Q: What is the target, and where does the binder sit?

A: It is cobalt-precorrin 5A hydrolase from Burkholderiaceae, or possibly one domain of it. A helical minibinder of 71 residues covers a largely hydrophobic patch made of helix, loop and strand.

Q: The target sequence is: MKQFSIGIGCRQQVSAEAIEAAVLATLGKLGVQGANAFESIASISTIDSKAREPGLLTFCARHALMLHSFSREAIAACPGGMLRATASKAVQARFGVDGICEPCALLGAPGGSLVAGKTASPGVTVAIACLAEFCTQAPGARRLNPTTRT

The starting binder is: SSNFSVEENAEILKEIYKELERRYKEGDSKKELREVAERRMREYGITKEELIKAALKTMAPQLYFIVGLLN

What holds them together?

A: Binder Y17, E21, Y24 and F65 surround target M66. Y24 also meets target K2 and A42, hydrogen-bonding to the latter's backbone. F65 touches target L65 and, along with binder K30, target A64. Binder M59, P61 and Y64 gather around target L57. All structures and changes in binding here are predictions, not measurements.

Q: Call the best design so far the template. In what direction, if any, does the binder replacement K53→E move binding?

A: It is predicted to stay about level, so the template stands. Neither side chain has a steady target contact from this spot in helix 3, which may be why reversing the charge is tolerated.

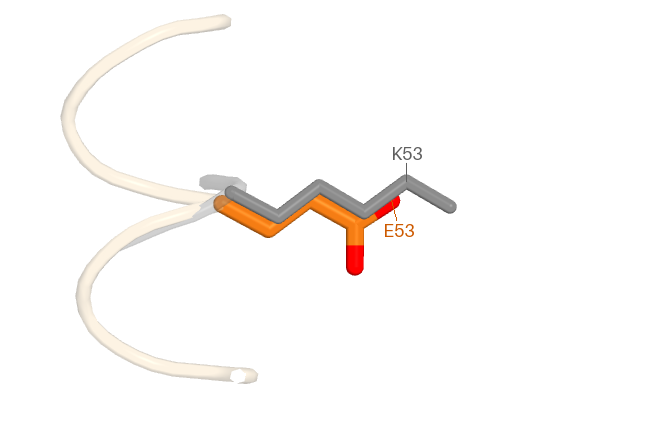
K53→E is shown with the old side chain gray and the new one orange; target residues, otherwise blue, are too distant to appear. These views use one predicted model apiece and draw its polar contacts as dashes; the text goes by what most predictions agree on, which may be fewer bonds.

Q: With E21→F + T58→Q + G68→F, does the binder hold on more firmly?

A: No, far less firmly in the prediction, and it has no reliable placement. In the template, E21 rests on target M66, T58 grazes target R52, and G68 skims target A61 and A64. A ring may not fit where glycine sits, but no single replacement can be blamed.

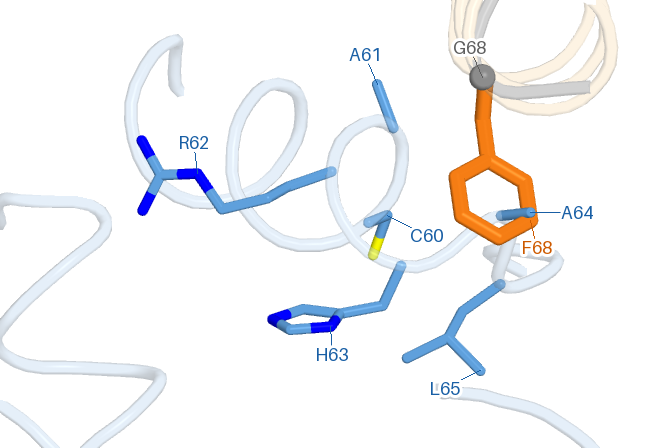
G68→F is overlaid on the template's pose beside target residues C60 to L65.

Q: What is your verdict on M59→Q + P61→N + Y64→Q: a help, a hindrance, or neither?

A: A large predicted hindrance, leaving the pose uncertain. All three original residues touch target L57, with M59 also reaching target R52 and P54, P61 target A51 and L67, and Y64 target A61. Polar amides probably suit this greasy surface poorly.

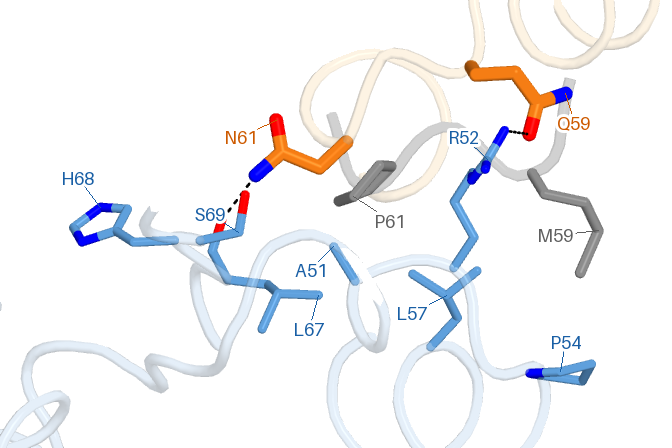
P61→N + M59→Q is shown near target A51, R52, P54, L57 and L67.

Q: Could Y44→H boost affinity?

A: Yes, the predicted boost is large, and this variant becomes the template. Neither tyrosine nor histidine makes steady target contact from this helix 2 position, so the contacts do not explain the gain.

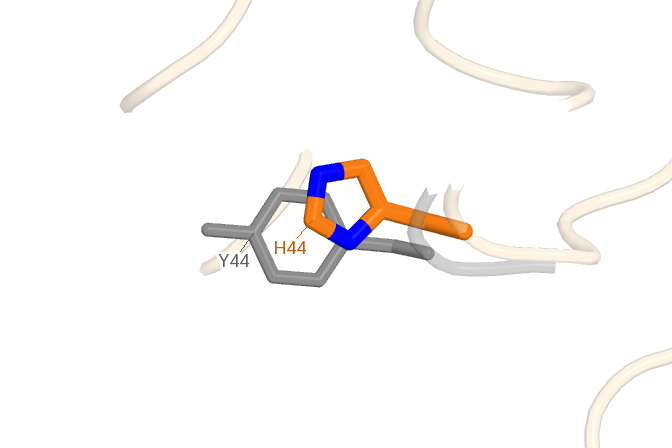
Y44→H is shown with no target residue close enough to draw.

Q: If the template acquires L20→I + Y64→M + F65→V, which way does binding move?

A: Sharply downward, by prediction, with no dependable pose. L20 only brushes target M66, but Y64 covers target L57 and A61, and F65 spans target A64 to M66. Losing both rings plausibly strips away important packing, though the effects cannot be separated.

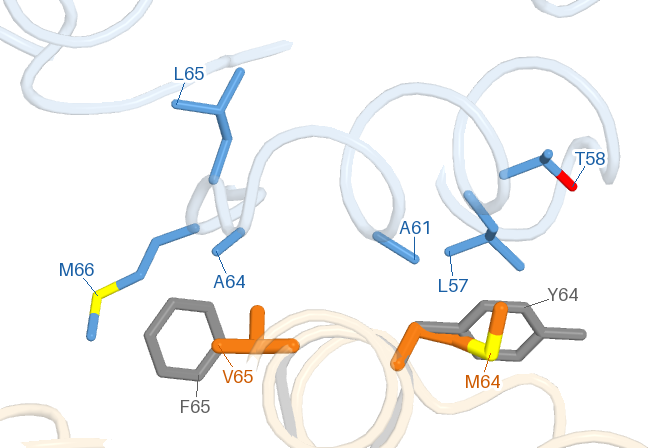
F65→V + Y64→M is overlaid on the template's pose near target L57, A61, A64, L65 and M66.

Q: In what direction does Y64→V alone move binding?

A: Far downward in the model. Valine keeps the contact with target L57 but loses target A61. It seems too short to bridge them, and its branching next to the backbone is generally unfavorable in a helix.

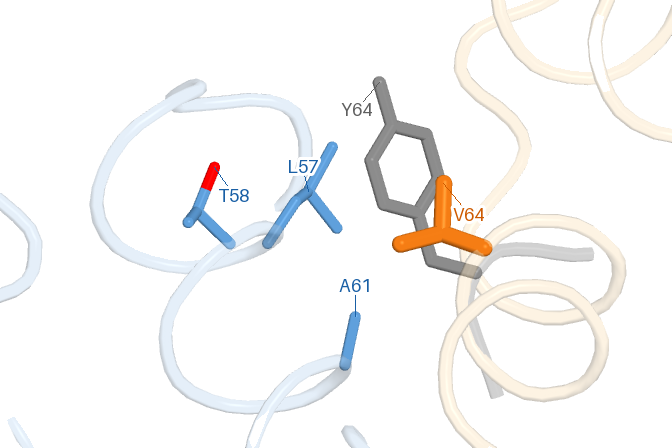
Y64→V is shown with target L57, T58 and A61.

Q: With Y64→F, is the grip firmer?

A: No, it is predicted to be about as firm, and the template keeps tyrosine. Phenylalanine lies against the same target residues, L57 and A61, suggesting that the ring matters and the hydroxyl is dispensable.

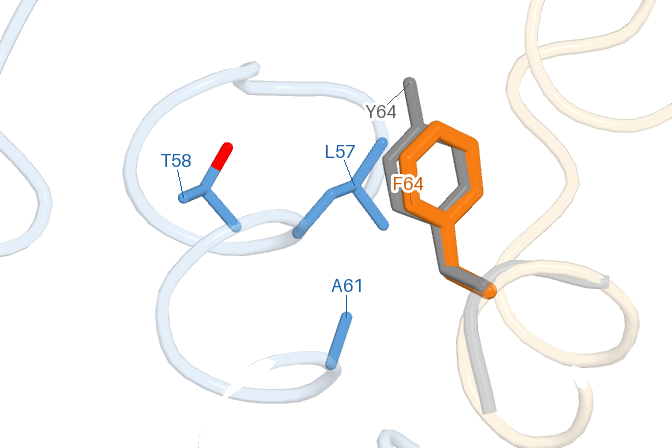
Y64→F is shown with target L57, T58 and A61.

Q: Is N9→R + T58→F + P61→A a help, a hindrance, or neither?

A: A predicted help, and all three enter the template. Position 9 has no steady contact either way, and position 58 still only grazes target R52. Proline 61 touches target L57 and L67 in the outgoing template, while alanine keeps only L67. Alanine might suit helix 4 better, but the contacts reveal no cause and the credit cannot be assigned.

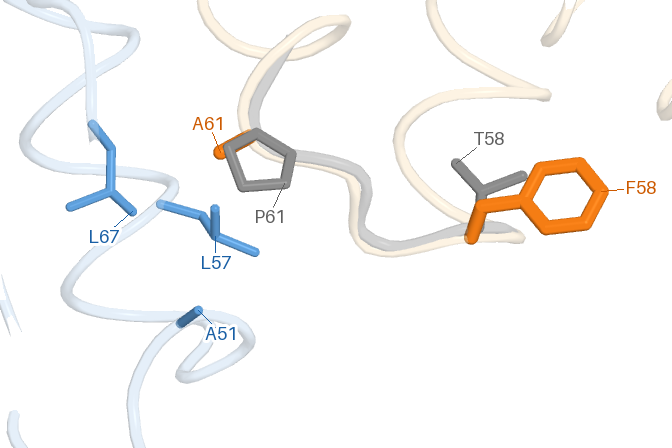
P61→A + T58→F is shown with target A51, L57 and L67.

Q: Could A60→E + V67→I raise affinity?

A: Yes, computed binding improves, and both are carried forward. Neither original residue has a steady contact, nor does I67, while E60 lightly touches target R52 and L57 from its loop. Attraction between glutamate and arginine may contribute, though this pair does not isolate it.

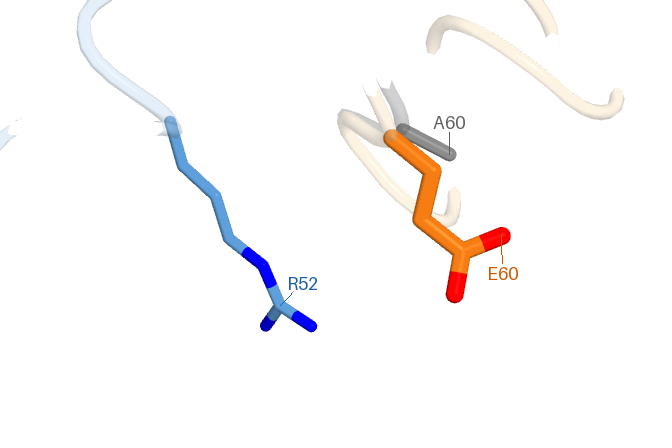
A60→E is shown with target R52.

Q: Suppose the template acquires E60→S + L69→F. Where does binding go?

A: Steeply downward, as modelled. Serine loses the light touch on target R52. F69 presses on target A64, which leucine only skims, but binder K30 and F65 lose their packing there, and Y17 loses target M66. The larger ring may displace its neighbors, and the missing charge may also matter.

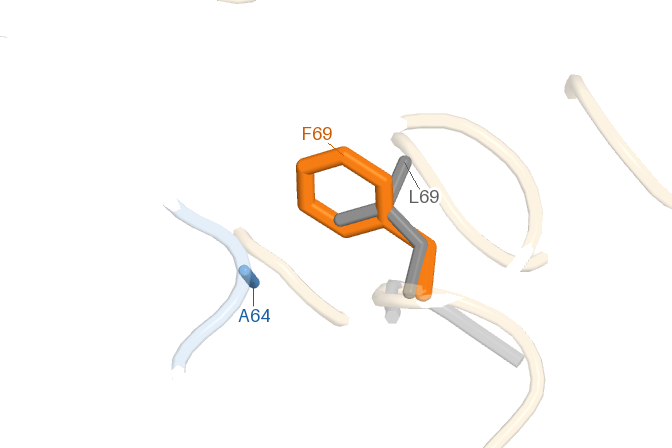
L69→F is shown with target A64.

Q: Which way, if any, does Y17→W + A61→F + Y64→M shift binding?

A: Far downward in the prediction, with no trustworthy pose. In the template these residues meet target M66, target L67, and target L57 and A61, respectively. Crowding at the first two positions and ring loss at the third are all possible causes.

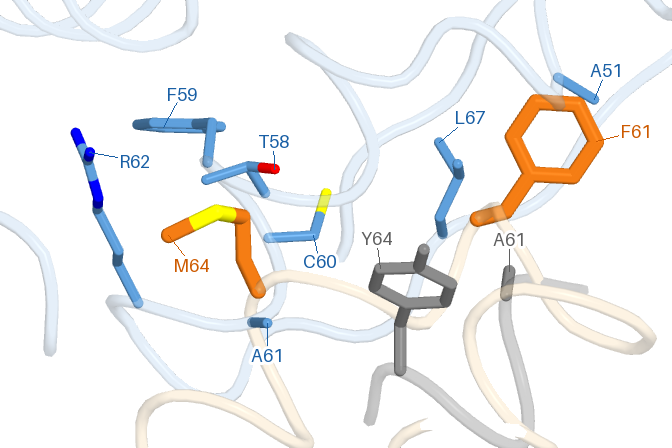
Y64→M + A61→F is overlaid on the template's pose near target A51, T58, A61 and L67.

Q: Given K30→T + F58→W + A61→I, does the binder hold more tightly?

A: No, its predicted hold is much weaker. Isoleucine adds target A51 and L57 to the L67 contact, and binder M59 gains a backbone hydrogen bond to target R52, which position 58 still just grazes. However, M59 loses target L57, Y64 loses target A61, and T30 scarcely reaches target A64. The new contacts may come at the expense of better ones.

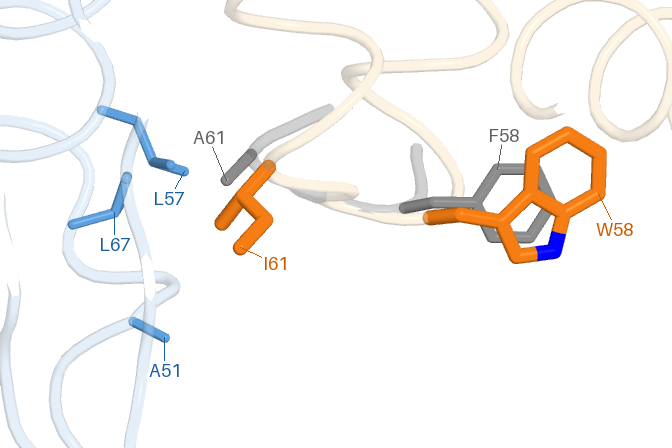
A61→I + F58→W is shown with target A51, L57 and L67.

Q: What is the verdict on Y64→A?

A: A predicted hindrance. Packing on target L57 and A61 dwindles to faint touches. The drop is milder than with valine, albeit from a different template, perhaps because alanine sits more comfortably in a helix.

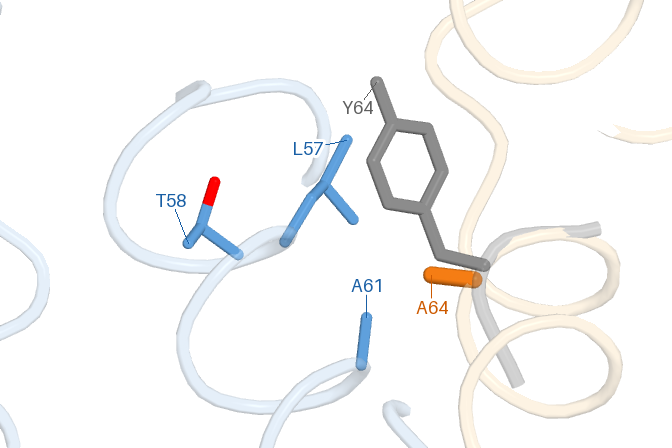
Y64→A is shown with target L57, T58 and A61.

Q: Could E21→D + A61→V strengthen binding?

A: No, it is expected to weaken binding greatly, and the pose is unresolved. In the template, E21 lies against target M66 and binder A61 against target L67. Aspartate may be too short or valine too awkward a shape, and both favor helices less than the residues they replace.

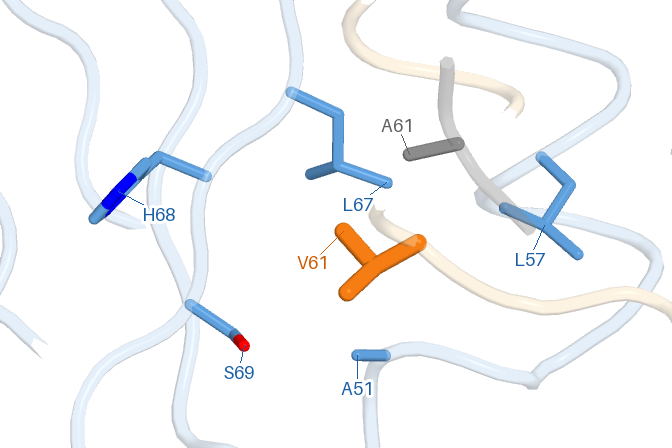
A61→V is shown near target A51, L57 and L67.

Q: If the template takes on Y17→D, which way does binding move?

A: Downward, by prediction. Tyrosine leans on target M66 from helix 1, whereas aspartate makes no lasting contact. A short, charged side chain is presumably a poor partner for methionine.

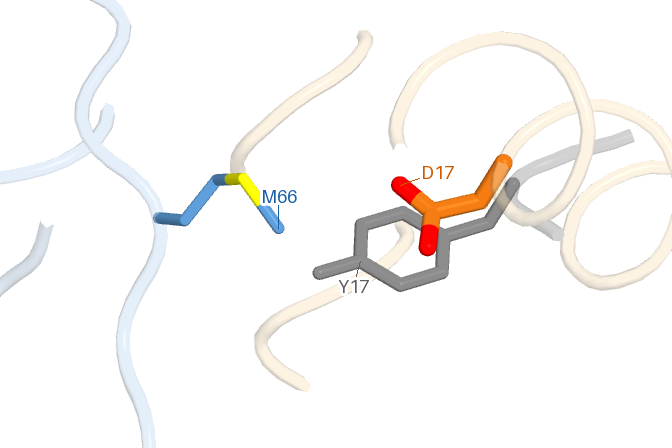
Y17→D is shown with target M66.

Q: In what direction does K30→V + Y64→L move binding?

A: Far downward in the model, with no convincing placement. Valine may fall short of target A64, which lysine reaches, and leucine may not reproduce the flat ring's fit over target L57 and A61. Either or both could be responsible.

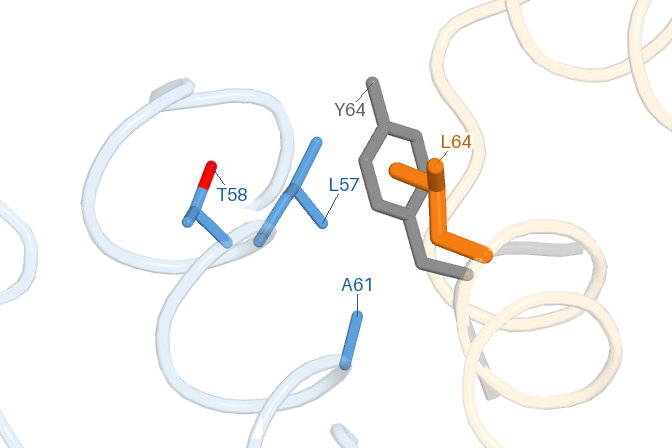
Y64→L is shown with target L57, T58 and A61.

Q: Which design is best overall?

A: The one carrying N9→R + Y44→H + T58→F + A60→E + P61→A + V67→I. It is predicted to bind far better than the start, with a confidently modelled interface.

Its sequence is: SSNFSVEERAEILKEIYKELERRYKEGDSKKELREVAERRMREHGITKEELIKAALKFMEAQLYFIIGLLN

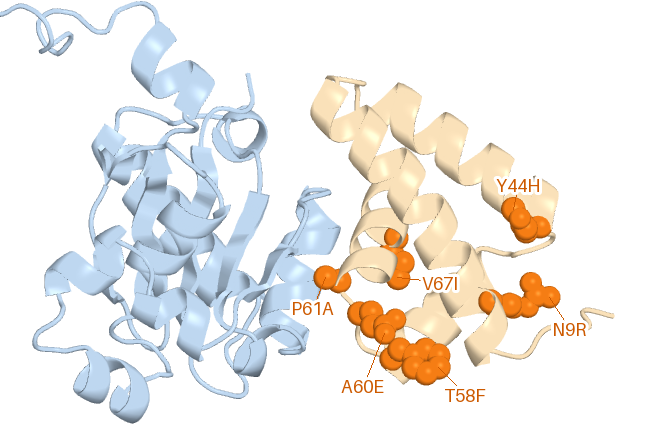
The final complex shows the target in pale blue and the binder in pale orange, with side chains that differ from the start as orange spheres.

Q: What does this target want from a binder?

A: The predictions favor enclosing target M66 with the binder's aromatic Y17, Y24 and F65, alongside E21, while the long K30 reaches target A64. They favor tyrosine or phenylalanine at binder position 64 across target L57 and A61, hydrophobic M59 beside target P54, and a small alanine at binder position 61 against target L67. Of these, only positions 17 and 64 are supported by single replacements.

Beyond that core, they favor binder H44, for no reason evident in the contacts, and possibly E60 near target R52. They disfavor losing the rings at binder positions 17 and 64 and, on the evidence of combined replacements, making the hydrophobic core polar or adding bulk at binder positions 61, 68 and 69.